Reshaping a minibinder against a Pseudomonas SMI1/KNR4 family protein

The surface this binder covers, on an SMI1/KNR4 family protein from Pseudomonas, centers on a helix with exposed hydrophobic side chains. Loops and strands lie alongside it, carrying more nonpolar groups and a number of acidic ones. The binder, 67 residues long, lays its third helix across this surface, with its second helix alongside.

The target sequence: MKIRMLIERGVFRFFNQQLLIQSAIMNNRDELLSKIEILQKQVRLPLFPGATPLEIERLLLISKRRLGICPPIDYLEFLKIHDGLTVEGIFFYSTTLLADAPEEKGLSFILMNVAHRELEWKSDYIFLGDDDLDVFIFNTKSLKYEVRDKQSLDNLFEDFDSFSKLLDHILQRIEDRI

The starting binder: EEKKLSKEEFKKLAEKKLEELYGDSDIDEEALEKVYKLVERFGYSSYVVRTLIRVLIWLTRAAKRRR

Backbone model:
């Protein structure tokens, strides 16, 4: 039966994808820190503390068990530096779970993705954030970070090769709204 | 113990938030039914409720645009 061959091909492609993502993480970390510094200057607000190792571990476990997904690694690196984002009606989702948390902690990645998958059924998209008009996703088919129309997800507006580039785009939106 | 929130109470909170954001309080009833089932499953903490109100508002606005 060809099922074993298909599984082995999938595992090989998955490992190659992970190696490429690991290389992007090494190049990407200093860029993310610089972007966070720029954001702090622009918004003049205390930003969210980075997610703890326990919070990241819980996110990964629950993402796998409840959603059957793996959050993109460079998005996880952002969360380790700044656990979500909530500024000027623009949101990146956080590791926050079912505990009461301050409003500045942001919206839960788990709950937003659970709700969307049960209500809209776009299994290829991992939802990372949104604003009043757009949604920010990672597309597991294209392997791109995308900005799409919130009310009609088939409309692709922008795509990016890395979370850092998506973050640059969103930081520009924040600046334009100040 | 966690305080249970009725569907009608949840709807009122969502109507208030929708009005604050967009000046409209008309919640999509189909979306409400689906989202409230998630509230019942994940619990009635203020964080879960606030998060799912945002989803309900998202679905309500999407439903209105499709008409």
């Amino acid at each position: 039966m060809k099922i074993r061959m298909l599984i082995e091909r999938g595992v090989f492609r998955f490992f190659n994808q992970q190696l490429l993502i690991q290389s992007a993480i090494m190049n990407n970390r200093d860029e993310l820190l610089s972007k966070i510094e720029i954001l702090q200057k622009q918004v003049r607000l205390p930003l969210f503390p980075g997610a703890t190792p326990l919070e990241i571990e819980r996110l990964l476990l629950i993402s796998k068990r409840r959603l059957g997904i793996c959050p993109p690694i460079d998005y996880l690196e952002f969360l380790k530096i700044h656990d979500g984002l909530t500024v000027e009606g623009i949101f990146f989702y956080s590791t926050t779970l079912l505990a009461d948390a301050p409003e500045e902690k942001g919206l839960s990645f788990i709950l937003m993705n659970v709700a969307h998958r049960e209500l809209e059924w776009k299994s290829d998209y991992i939802f990372l954030g949104d604003d009043d008009l757009d949604v920010f996703i990672f597309n597991t088919k294209s392997l791109k970070y995308e900005v799409r129309d919130k009310q009609s997800l088939d409309n692709l507006f922008e795509d990016f090769d890395s979370f850092s580039k998506l973050l640059d785009h969103i930081l520009q939106r924040i600046e334009d709204r100040i | 113990e966690e305080k249970k929130l009725s569907k009608e109470e949840f709807k009122k909170l969502a109507e208030k938030k929708l009005e604050e954001l967009y000046g409209d309080s008309d919640i999509d009833e189909e979306a409400l039914e689906k989202v409230y089932k998630l509230v019942e499953r994940f619990g009635y903490s203020s964080y879960v409720v606030r998060t799912l109100i945002r989803v309900l508002i998202w679905l309500t606005r999407a439903a209105k645009r499709r008409r």

All structures and binding effects here are computed, not measured, and could be wrong. Each trial mutates the working design, meaning the best one so far, and is compared with it.

Trial 1 is W58F, in the binder's third helix, and binding to the target is predicted to be impaired. The tryptophan rests against the target's M112, F127, V135 and K150 and hydrogen bonds to the K150 backbone. Phenylalanine is smaller and has no ring NH to donate, so it probably does neither job as well. The mutant has no reliable modelled position on the target, which leaves that an inference. W58 stays.

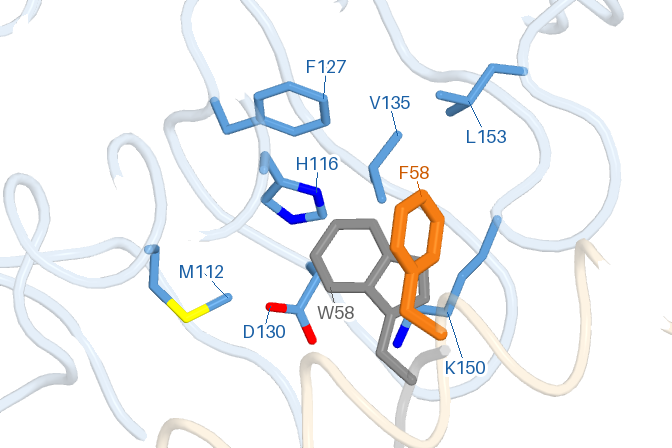
W58F near the target's M112, F127, V135 and K150, with the old side chain in gray, the new one in orange and target residues in blue. The close-ups each come from a single predicted structure, whose polar contacts are dashed; the text counts only contacts that most of the models share.

For trial 2, R66A, the model reports unaltered binding. The binder's R66, at the end of the third helix, only grazes the target's Q151, and alanine makes no lasting contact. There seems to be little to lose here, and with nothing gained the working design remains as it is.

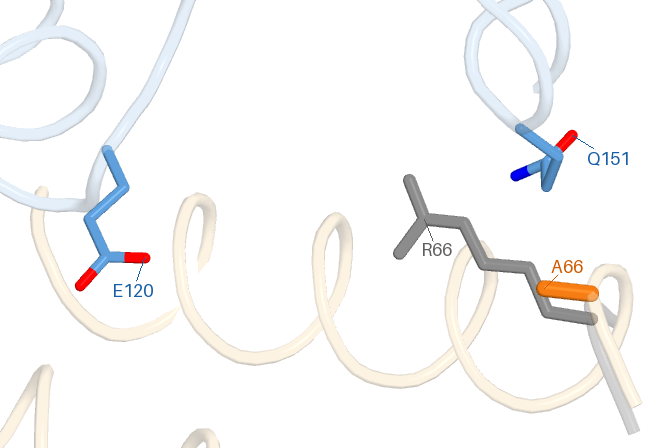
R66A beside the target's E120 and Q151.

Trial 3, S46D+Y47D+R66K, comes out worse than the working design in the prediction. The binder's S46 and R66 hardly engage the target, but Y47 lies against its T96, A101 and S108 and hydrogen bonds to the backbone of G106 and S108. The mutant cannot be placed with confidence. Losing that ring and adding negative charge near an acidic loop is a plausible cause, though the trial cannot separate the mutations. None is kept.

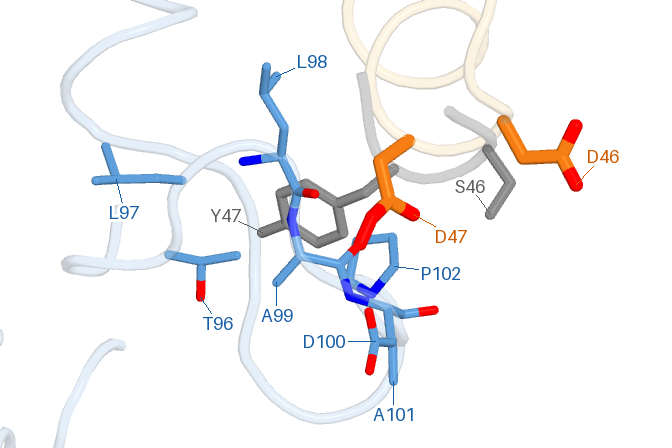
Y47D and S46D beside the target's loop from T96 to P102.

Under R41E, trial 4, predicted binding is preserved. In the second helix, the binder's R41 forms a salt bridge with the target's E118 but sits close to the target's own positively charged R66. Glutamate pairs with that arginine instead, while the binder's R65 loses its salt bridge to the target's D149. With both charges on offer nearby, the swap looks like an even trade, and R41 remains.

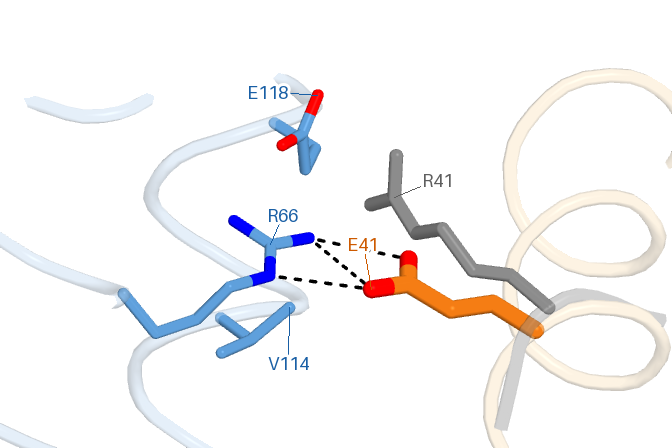
R41E among the target's R66, V114 and E118.

In trial 5, the model gives Y47R+L59V+R66Q about the same binding as the working design. Arginine at 47 still lies against the target's T96, now touches E103, and hydrogen bonds to the backbone of E103 and G106. Valine at 59 keeps the target's L119 but loses E120, and the binder's V35 also comes to touch L119. Glutamine at 66 has no lasting partner. A long hydrogen bond donor may be able to stand in for tyrosine, although effects could be cancelling. The set is not carried forward.

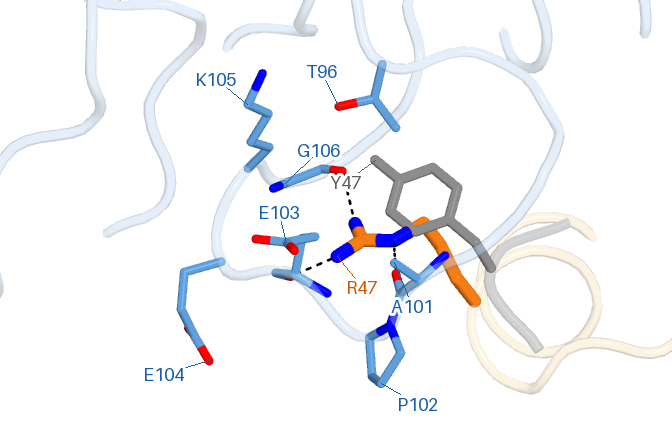
Y47R with the target's T96 and the loop from A101 to G106.

Trial 6 puts K34L in the second helix and is predicted to bind worse than the working design. Lysine and leucine both lean on the target's L119, so the contacts do not explain the drop. The lysine's charge may be useful near the target's acidic residues. K34 stays.

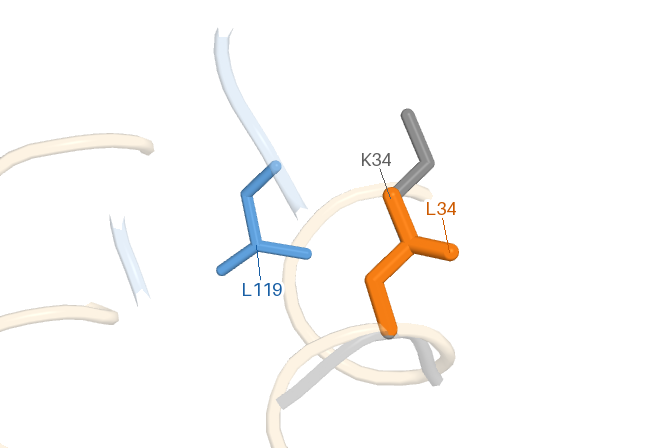
K34L next to the target's L119.

With Y47E, trial 7, binding is expected to be impaired. Tyrosine's packing and backbone hydrogen bonds give way to a complex with no dependable arrangement. This time the position is tested alone. Since the set containing arginine was tolerated, the likely problem is a carboxylate, which cannot donate to backbone carbonyls and brings negative charge toward the target's E103. Y47 is retained.

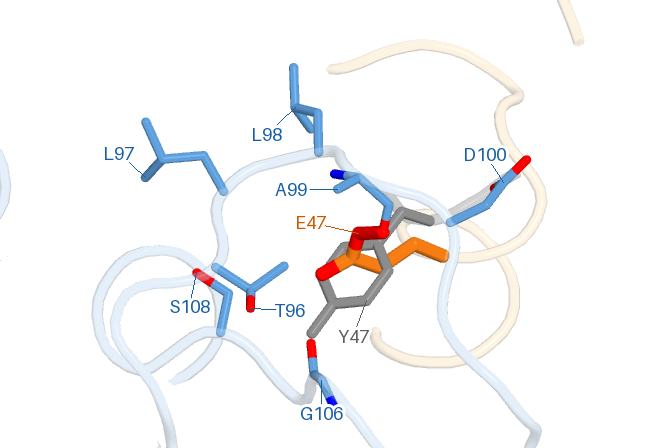
Y47E near the target's T96 to D100, G106 and S108.

For trial 8, F42L, the model reports improved binding. Phenylalanine in the second helix sits against the target's L98, L111 and V114, whereas leucine only brushes L111. Less contact does not by itself explain a gain, but perhaps the smaller, still hydrophobic side chain lets the helices settle more comfortably. F42L joins the working design.

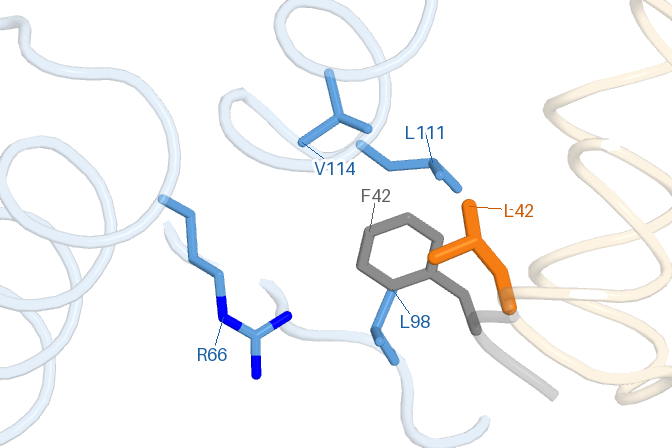
F42L facing the target's R66, L98, L111 and V114.

Trial 9, L59R, is computed to be equivalent to the new working design. Leucine lies against the target's L119 and E120, and arginine only skims L119, while the binder's L38 picks up contact with the target's E118. This edge of the interface appears to accept either a hydrophobic or a charged residue. The mutation is not adopted here.

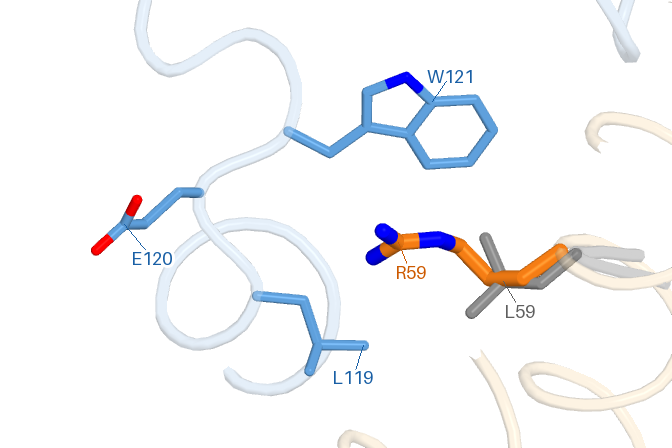
L59R alongside the target's L119, E120 and W121.

Under V48T+R54H+L59R, trial 10, predicted binding is improved. Position 48 is only lightly in touch with the target, before and after. The binder's R54 lies on the target's F91 and L107 and forms a salt bridge with D130, but also comes close to the positive K150. Histidine keeps F91 and L107, adds M112 and hydrogen bonds to D130, without that charge conflict. R59 now hydrogen bonds to the backbone of the target's L119 and reaches W121. Elsewhere, the binder's L38, Y47 and R50 gain contact with the target's E118, G106 and E103, respectively.

A compact, mostly neutral ring seems well suited to a site that mixes nonpolar groups with both charges. Still, R54H is never tested alone, and L59R may act differently in company, so the credit belongs to the set. All three mutations are carried forward.

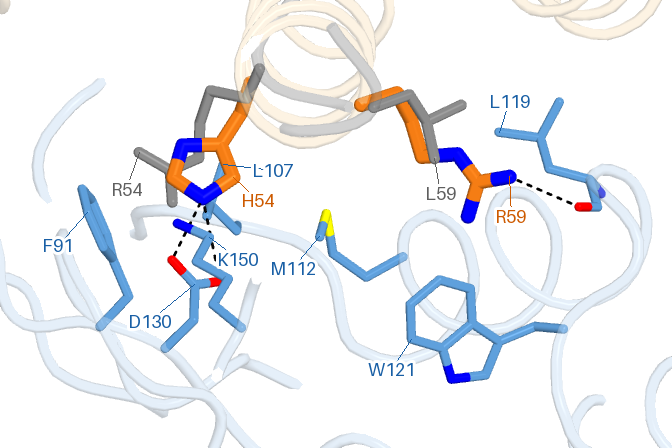
R54H and L59R with the target's F91, L107, M112, L119, W121, D130 and K150.

In trial 11, the model gives R50S+R59L+R61L impaired binding. Serine at 50 loses the arginine's contact with the target's E103. Leucine at 59 gives up the backbone hydrogen bond to L119 and the contact with W121, and leucine at 61 loses a light touch on D132 and Q151. Removing these arginines plausibly costs both reach and attraction to an acidic surface, though no one mutation can be blamed. The arginines stay.

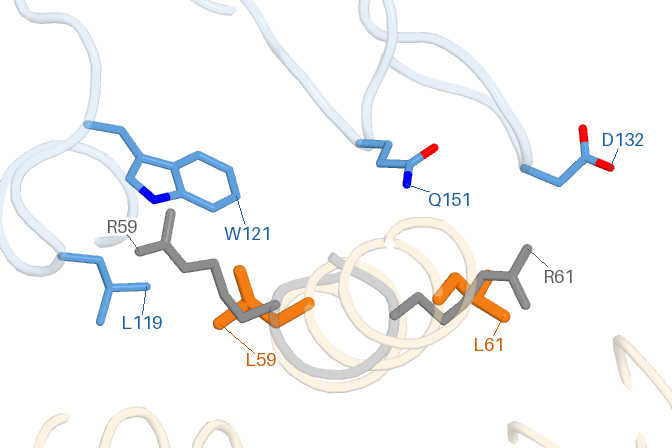
R59L and R61L near the target's L119, W121, D132 and Q151.

Trial 12, W58Q, is far worse than the working design by prediction. Tryptophan here touches the target's M112, H116, D130, V135 and K150, and glutamine holds on only to K150, through packing and a hydrogen bond. Contacts shift elsewhere too: the binder's R61 gains a salt bridge with the target's D132, while its Y47 slips off the target's G106 and L107. Taken with W58F, this suggests the site needs the broad indole ring, and that neither a smaller aromatic nor a polar donor can replace it. W58 is kept.

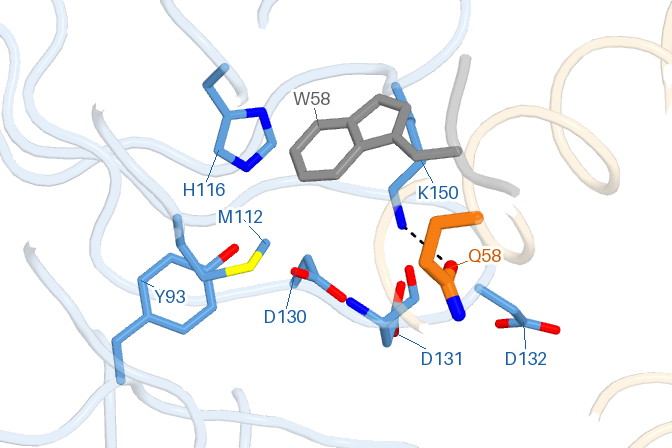
W58Q among the target's Y93, M112, H116, D130 to D132 and K150.

With T51N, trial 13, binding is predicted to be greatly improved. Threonine, in the third helix, sits against the target's L107, L111 and M112. Asparagine keeps the leucines, lets go of M112 and adds a hydrogen bond to the backbone of S108, while the binder's Y47 loses touch with L107. The amide probably reaches a backbone group that the shorter threonine cannot, and such a bond can be especially valuable when nonpolar neighbors shield it from water. T51N enters the working design.

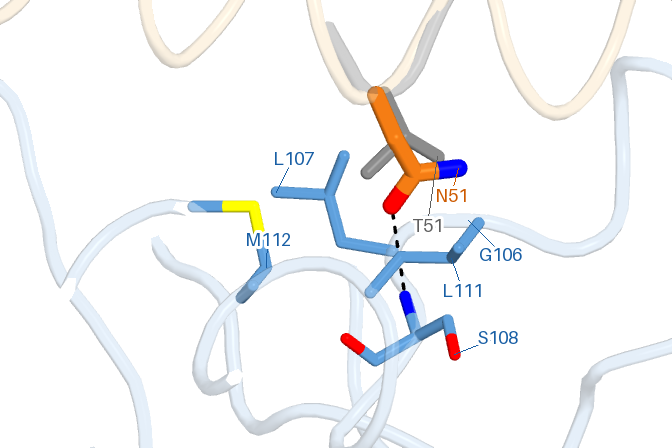
T51N beside the target's G106, L107, S108, L111 and M112.

For trial 14, Y22F in the first helix, the model reports essentially unaltered binding. Either ring rests on the target's D132, so the hydroxyl appears dispensable. The binder's R61 loses a backbone hydrogen bond to D132 and its R65 loses the salt bridge to D149, with no evident net cost. Y22 remains.

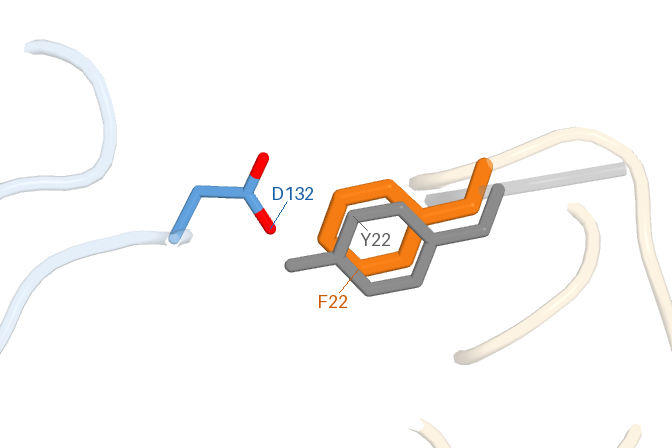
Y22F against the target's D132.

Trial 15, Y47F, is computed to be on a par with the working design. Without the hydroxyl, the hydrogen bonds to the target's G106 and S108 disappear. The ring instead extends its contacts to L97, L98 and A99, its own backbone bonds to that of A99, and the binder's R50 gains a hydrogen bond to the target's A101 backbone. These gains seem to offset the loss, and Y47 stays.

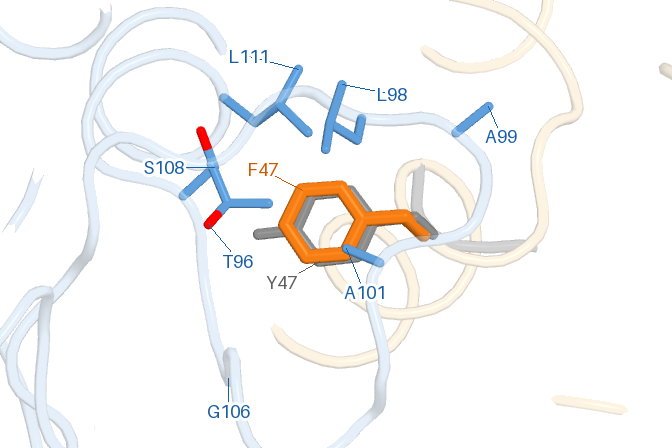
Y47F with the target's T96, L98, A99, A101, G106, S108 and L111.

The best design overall is the one from trial 13, carrying F42L+V48T+T51N+R54H+L59R. It is predicted to bind far better than the start, with a confidently modelled interface.

Its sequence: EEKKLSKEEFKKLAEKKLEELYGDSDIDEEALEKVYKLVERLGYSSYTVRNLIHVLIWRTRAAKRRR

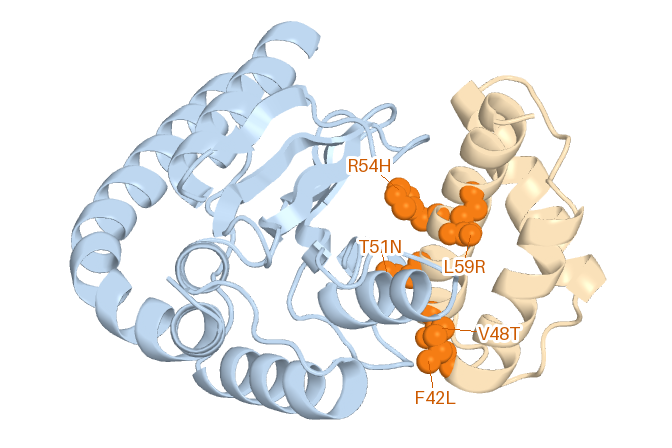
The final complex, with the target in pale blue, the binder in pale orange and the side chains that differ from the start as orange spheres.

The predictions favor a binder whose third helix carries most of the interface. They call for tryptophan at 58, against the target's M112, F127, V135 and K150, and asparagine at 51, bonded to the target's S108 backbone. Position 47 does well with an aromatic ring, and arginine is tolerated there in combination. Histidine at 54, meeting the target's F91, L107 and D130, has support as part of a set. On the second helix, leucine is preferred to phenylalanine at 42, and lysine to leucine at 34, where the final model shows a salt bridge to the target's E120.

The binder's positions 22, 41 and 66 are more forgiving of the changes tried, as is 59 on its own. What the predictions discourage is shrinking W58, putting an acidic side chain at 47, and stripping the arginines from 50, 59 and 61 together.